An exposed strand is an awkward thing to bind. Its backbone needs hydrogen-bond partners to replace the water it gives up, while the greasy and charged side chains around it make demands of their own. That was the problem on our target, a carbohydrate kinase PfkB domain-containing protein from Triticinae. Every structure and outcome here came from modelling the complex, and none was measured.

The target sequence: MVPCDISMSNLSAALQDVNLLYLDGYSHEMALSVGKQADLMKIPILVDAEPERTKTELEHLLDLSSYIVCSGKFPEKWTSISCIPSALLEILVQYPRARFVIATLGENGCMMLE

The starting binder, 85 residues long: PPRRADVEVDGIPLTVTVEEDDVELSDEEFDEIVRRIVARVALLARLVPGIERFEVRVLVDEDGDSFLLLRVSFESPEDEERFAN

Here is the predicted structure of the unmutated complex.
């Protein structure tokens, strides 16, 4: 069930003329509902995976993702692999729908693997 | 009326619209949303070739969480086709 401010009947209209959905993983019930509708409409989904989010909160959103963006701490927390490039590769193995994954490395840049 | 910000990110116009009918936002909350969007759009601008304009609509739920609905406009149909595929 979609709670509160966005009904299932309104999701299709809200996503009209949208070609990218950005989700940060908060409010996972609503985010999952919007993400599922975007997936049905073939709208690419970008998930910003915060390291404080649990696996239960994020895994279904990541399953839908075309792009994954995360902080430098997320890859190790998620995979238990301490080497960031290796952890990013593991994330791409786990979520084969993702076209690439990007780890932000603070103010100085990012690391992308496709 | 919807709240709106118009900014440039790395020379690319960005329009941010929050539809106030759903949730009321303070000026500080709106500014924070815009700052987060600017950071993510800047990343996209560096990684995705051919972007001409970003249009972002923000949906805010009862809990104050936001969802970003983007229309990314491209300089050419070829660049847009690559993005979609």
């Amino acid at each position: 069930m979609v709670p509160c401010d966005i009904s299932m009947s309104n999701l299709s209209a809200a996503l009209q003329d949208v070609n990218l959905l950005y989700l940060d993983g908060y409010s996972h019930e609503m985010a999952l509902s919007v993400g599922k509708q975007a997936d049905l409409m073939k709208i690419p989904i970008l998930v910003d995976a915060e390291p404080e989010r649990t696996k239960t909160e994020l895994e279904h959103l990541l399953d839908l993702s075309s792009y994954i963006v995360c902080s430098g701490k997320f890859p190790e927390k998620w995979t238990s692999i301490s080497c960031i490039p290796s952890a990013l590769l593991e994330i791409l193995v786990q979520y084969p729908r993702a076209r690439f994954v990007i780890a932000t490395l603070g103010e100085n840049g990012c690391m992308m693997l496709e | 009326p919807p709240r709106r910000a118009d900014v440039e990110v790395d020379g690319i116009p960005l329009t941010v619209t929050v539809e106030e009918d759903d949730v009321e936002l303070s000026d500080e909350e709106f500014d924070e949303i815009v700052r987060r969007i600017v950071a993510r759009v800047a990343l996209l601008a560096r990684l995705v070739p051919g972007i001409e304009r970003f249009e972002v609509r923000v949906l805010v739920d009862e809990d104050g969480d936001s969802f970003l609905l983007l229309r990314v406009s491209f300089e050419s149909p070829e660049d847009e086709e690559r993005f979609a595929n």

At the outset, the binder's fourth strand paired with the target's backbone at N19, L20 and Y22, and its first helix lay alongside. Each trial altered the best design so far, which we will call the parent sequence.

## Trial 1

With D61→E/E62→Q/D63→L/L69→M in the binder, the complex was predicted to be less stable. Q62 removed a like-charge encounter with target D5, and M69 added contact with target L15. However, binder R71 drew away from target N19, and binder F83 lost its backbone hydrogen bond to target R99, perhaps outweighing those gains.

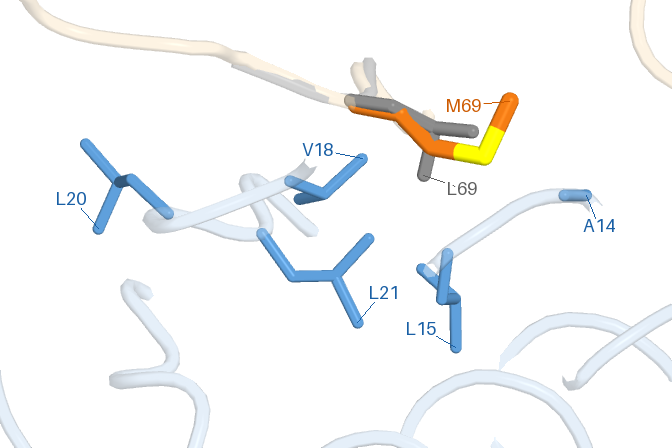
L69→M near target A14, L15 and V18, with the old side chain gray, the new one orange and target residues blue. Only one of the repeated predictions is pictured each time, with dashes for its possible hydrogen bonds; some don't hold up in repeat predictions, and the text doesn't count them.

## Trial 2

The L70→K/F83→Y change seemed to hurt predicted binding badly. Both original side chains had rested against target L20, and the variant could not be placed with confidence. Burying a charged lysine or a tyrosine hydroxyl there could be costly, but that remained an inference.

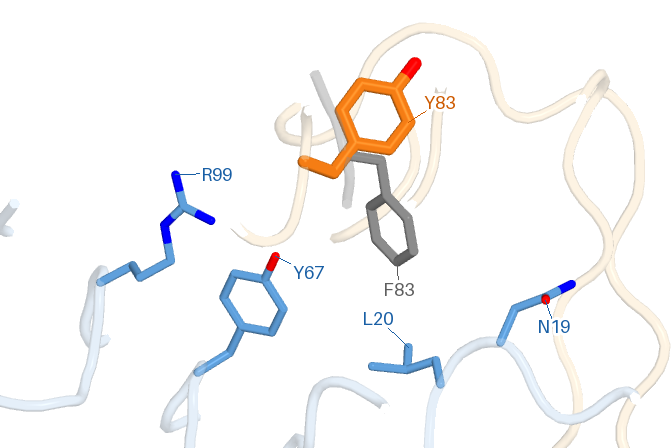
F83→Y with target N19, L20, Y67 and R99.

## Trial 3

One would expect D65→G/S66→V to bind more tightly than the parent sequence, and both substitutions were kept. D65 had only grazed target Y26, whereas glycine made a backbone hydrogen bond to target S27. V66 brushed target Y22 and D24, where serine had made no lasting contact. Valine's preference for strands may also have helped.

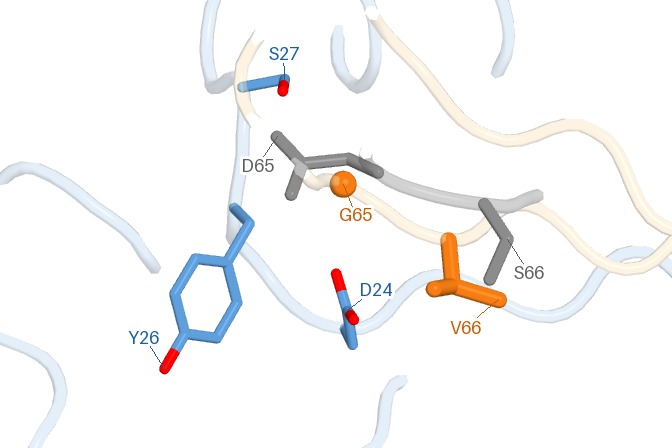
D65→G/S66→V with target D24, Y26 and S27.

## Trial 4

L43→A/V66→T was modelled as a worse binder than the parent sequence. L43 had lightly touched target V69, T104 and C110, and alanine reached none of them. Threonine, shaped like valine but more polar, lost the contacts at position 66. Even glancing nonpolar contacts may have counted.

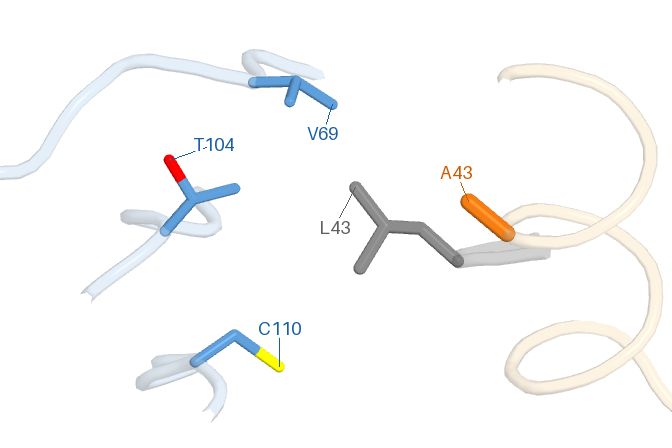
L43→A with target V69, T104 and C110.

## Trial 5

The R57→V/G65→D variant was predicted to bind less tightly than the parent sequence. Valine could not replace arginine's hydrogen bond to the backbone of target A14. D65 lay against target Y26 and hydrogen-bonded to S27, but binder D61 lost its own bond to that serine, so the aspartate's gain looked more like an exchange.

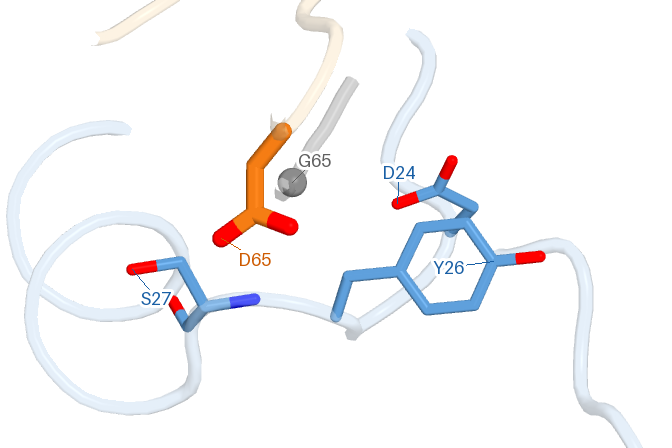
G65→D with target D24, Y26 and S27.

## Trial 6

Against the parent sequence, D22→E/R36→G/V66→M/L70→M was judged about equivalent in predicted binding, and was not kept. E22 let go of target V2, and G36 gave up a salt bridge to target D24. Possibly in compensation, M66 made a backbone hydrogen bond to D24. M70 preserved both the strand pairing and the contact with target L20.

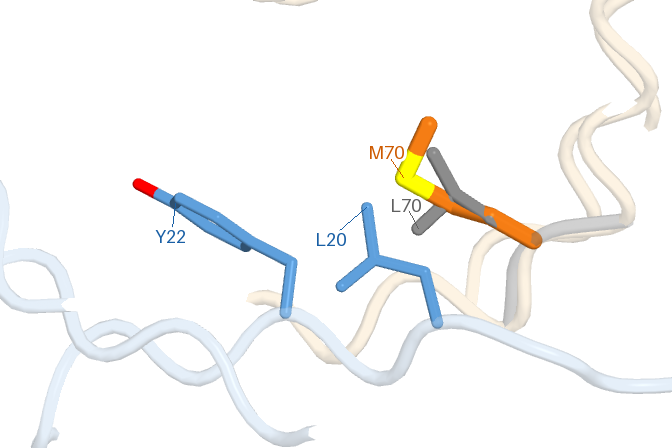
L70→M with target L20 and Y22.

## Trial 7

Once the binder acquired D22→E/R57→N/V60→A/G64→R, the modelled complex became less stable. R64 settled against target Y26, but the other substitutions dropped contacts with target V2, A14 and C4. Asparagine can donate hydrogen bonds, yet it was probably too short to reach the A14 backbone as arginine had.

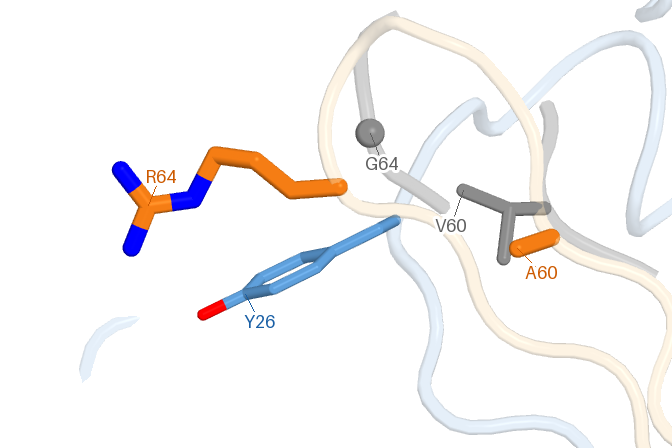
G64→R/V60→A with target Y26.

## Trial 8

L44→N/R71→Y appeared to do great harm to predicted binding. Y71 leaned on target N19, which arginine had only grazed. But polar N44 abandoned target L20 and merely brushed L46, while binder F83 also came away from L20. Uncovering that leucine was a plausible cause, though neither substitution was tested alone.

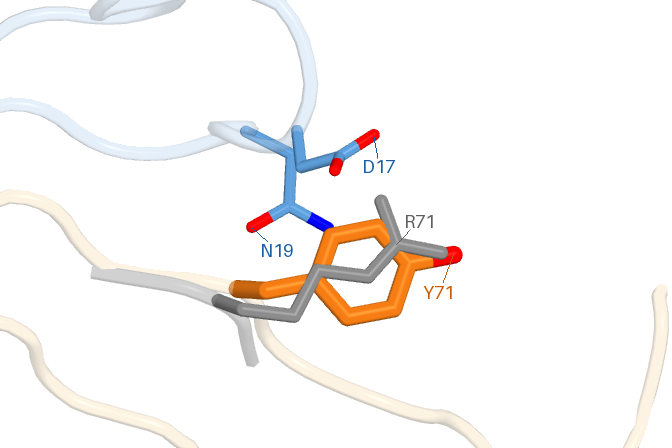
R71→Y with target D17 and N19.

## Trial 9

We would expect tighter binding from L47→V/F67→I, which became the parent sequence. V47 kept target I102 and M112 and added F100. I67 kept target L23 and M30 while trading A31 for V34, and its neighbor V66 gained a backbone hydrogen bond to target D24. The smaller, branched side chains may have let the surfaces fit more closely.

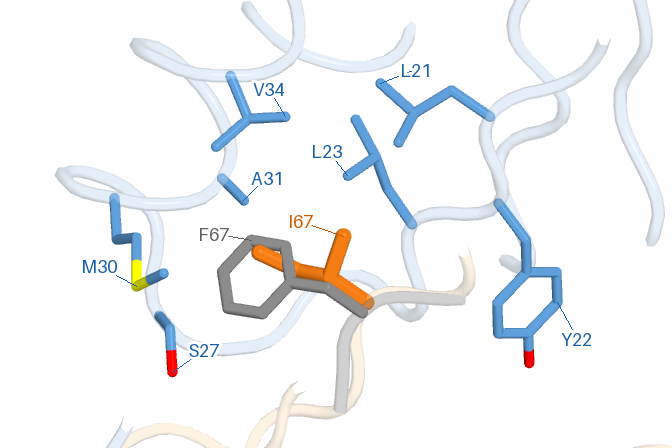
F67→I with target L23, M30, A31 and V34.

## Trial 10

In the model, L69→F/R71→K was about as good a binder as the parent sequence, which stayed in place. Leucine had touched target V18, while phenylalanine spanned L15, V18, L21 and V34. Lysine held target D17 and N19 more loosely than arginine had, so a gain and a loss may have cancelled.

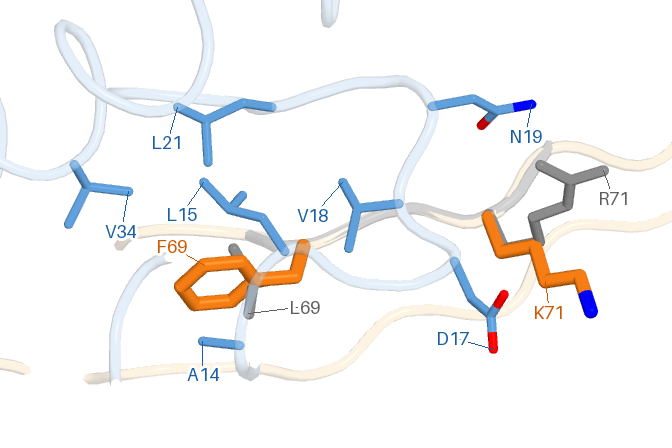
L69→F/R71→K with target L15, D17, V18, N19, L21 and V34.

## Trial 11

Taken as a whole, D63→N/L69→F/L70→I/V72→I was predicted to bind more tightly than the parent sequence, and all four substitutions went forward. F69 again covered target L15, V18, L21 and V34, this time with binder R71 intact. Both isoleucines preserved the backbone bonds and the contact with target L20, N63 stayed clear of the target, and binder V66 settled onto target Y22. The ring was a likely contributor, but could not take sole credit.

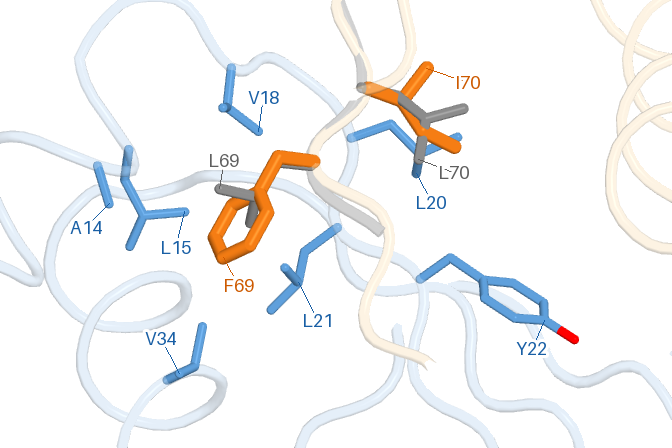
L69→F/L70→I with target L15, V18, L20, L21 and V34.

## Trial 12

When I67→Y/E80→K was compared with the parent sequence, its computed binding came out about level, and it was set aside. Y67 left target Y26 but gained M30 and A31, hydrogen-bonding to the latter's backbone. Meanwhile binder F69 lost target V34, and binder V66 lost target Y22, suggesting that the ring gained at its neighbors' expense. Position 80 made no steady contact with either side chain.

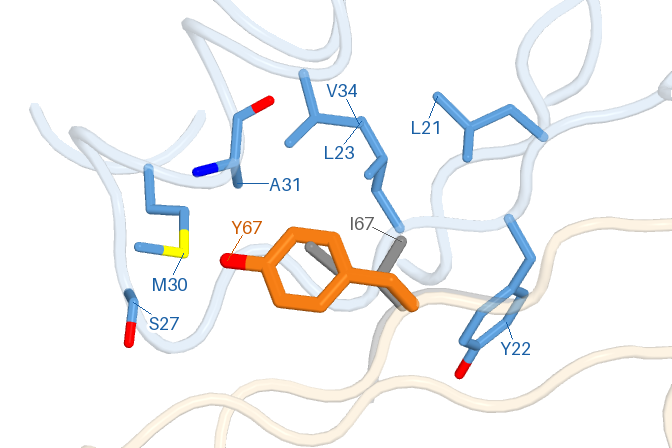
I67→Y with target L23, M30, A31 and V34.

## Trial 13

Given V66→D/I67→F, the binder was expected to form a less stable complex. F67 exchanged target Y26 for M30 and A31. D66 lost valine's contact with target Y22 and its backbone bonds to D24, and the salt bridge from binder R36 to D24 disappeared. Since a ring at position 67 had just been tolerated, the carboxylate beside D24 was the stronger suspect.

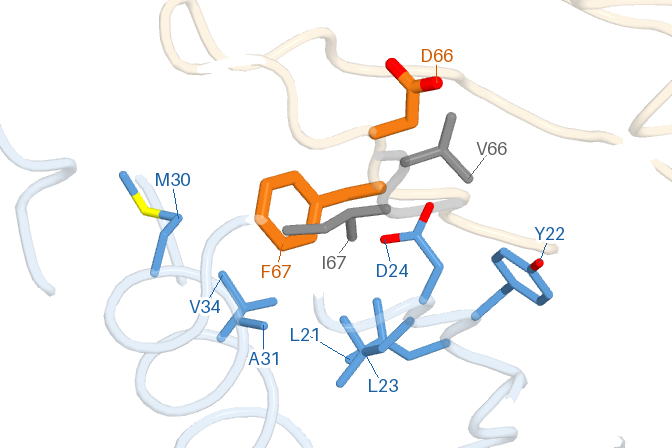
I67→F/V66→D with target Y22, L23, D24, M30, A31 and V34.

## Trial 14

The R57→L/F69→V change seemed to weaken predicted binding severely. Leucine offered no hydrogen bond to target A14, and valine kept target L15 and V18 but fell short of L21 and V34. Binder L44 and V66 also lost contacts, which suggested a loosening well beyond the substituted positions.

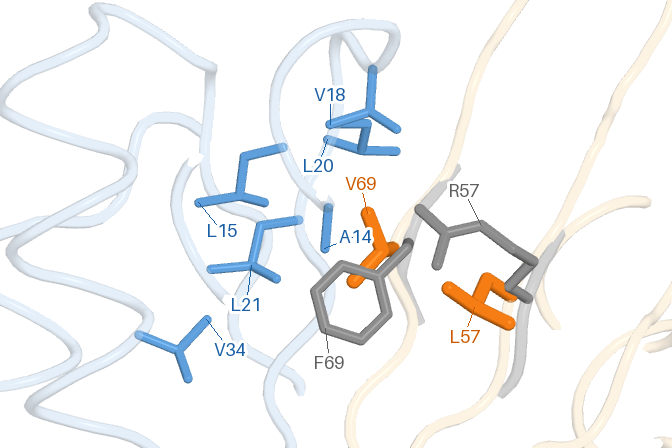
F69→V/R57→L with target A14, L15, V18, L21 and V34.

## Trial 15

One would expect R40→W/F69→L to bind more weakly than the parent sequence. Tryptophan kept target Y22 and picked up L20, but sacrificed the contact with target V69 and the salt bridge to D48. Of phenylalanine's partners, leucine retained only target V18. Either the lost charge pair or the thinner packing could have been responsible.

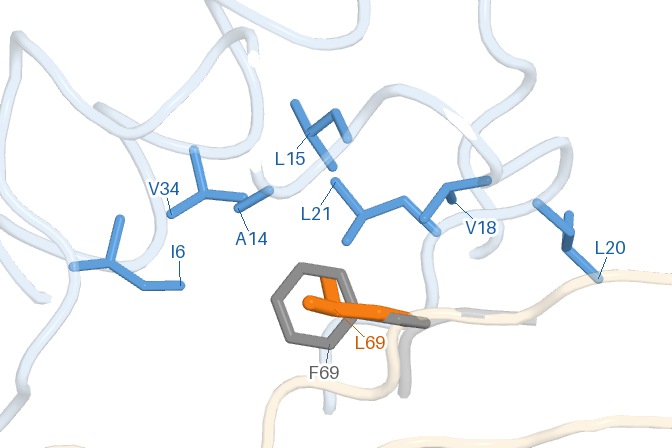
F69→L with target L15, V18, L21 and V34.

## Trial 16

L68→Y/F69→I was a worse binder than the parent sequence in the predictions. Y68 kept leucine's backbone pairing and side-chain contact with target Y22, but I69 missed target L21 and V34, and binder L44 and V66 again lost contacts. A new salt bridge from binder R71 to target D17 apparently could not make up the difference.

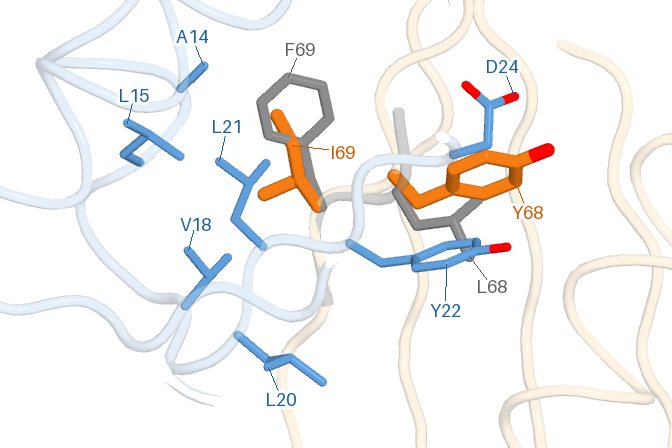
F69→I/L68→Y with target L15, V18, L21 and Y22.

## Trial 17

The D21→E/V66→D/I70→L/E75→P variant was computed to bind less tightly than the parent sequence. L70 kept isoleucine's contacts, P75 made none, and E21 lost a light touch on target P3 and C4. D66 left target Y22 and put its negative charge beside D24, whose salt bridge with binder R36 vanished again. Repulsion was a reasonable explanation.

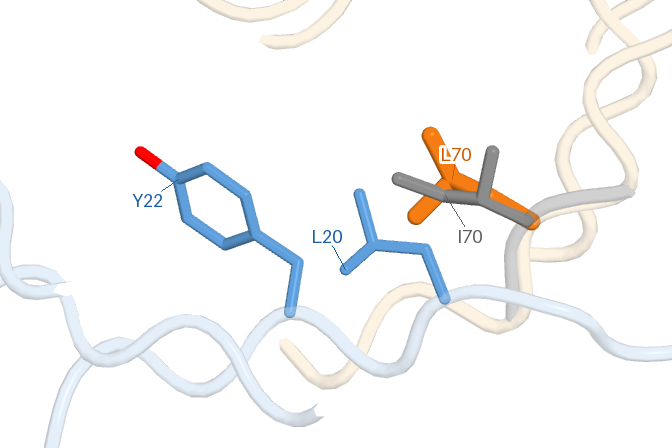
I70→L with target L20 and Y22.

## The design and its target

The best design came from trial 11. It carried L47→V/D63→N/D65→G/S66→V/F67→I/L69→F/L70→I/V72→I, had a confidently modelled interface, and was predicted to bind far better than the starting binder.

Its sequence: PPRRADVEVDGIPLTVTVEEDDVELSDEEFDEIVRRIVARVALLARVVPGIERFEVRVLVDENGGVILFIRISFESPEDEERFAN

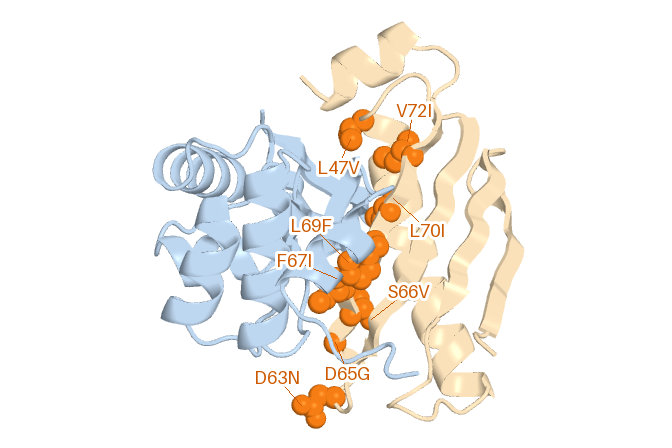
The whole final complex, with the target pale blue, the binder pale orange and side chains that differ from the start as orange spheres.

So what did this target want? Substitutions always came in groups, so each preference is an inference. The predictions favored a binder strand, positions 66 to 72, hydrogen-bonded along the target's backbone from N19 to D24 and lined mostly with nonpolar side chains. They favored valine at 66, isoleucine or a tolerated tyrosine at 67, and phenylalanine at 69, large enough to reach target L21 and V34. Around target L20, they favored hydrophobic residues at binder positions 44, 70, 72 and 83, with L43 and V47 extending the cover toward target C110, F100 and M112.

Among the binder's polar residues, the predictions favored keeping R57 for the backbone of target A14 and R40 for target D48, while R36 could be lost without a net cost in one combination. They argued against aspartate at binder position 66, smaller aliphatic side chains at 69, and charged or polar replacements beside target L20.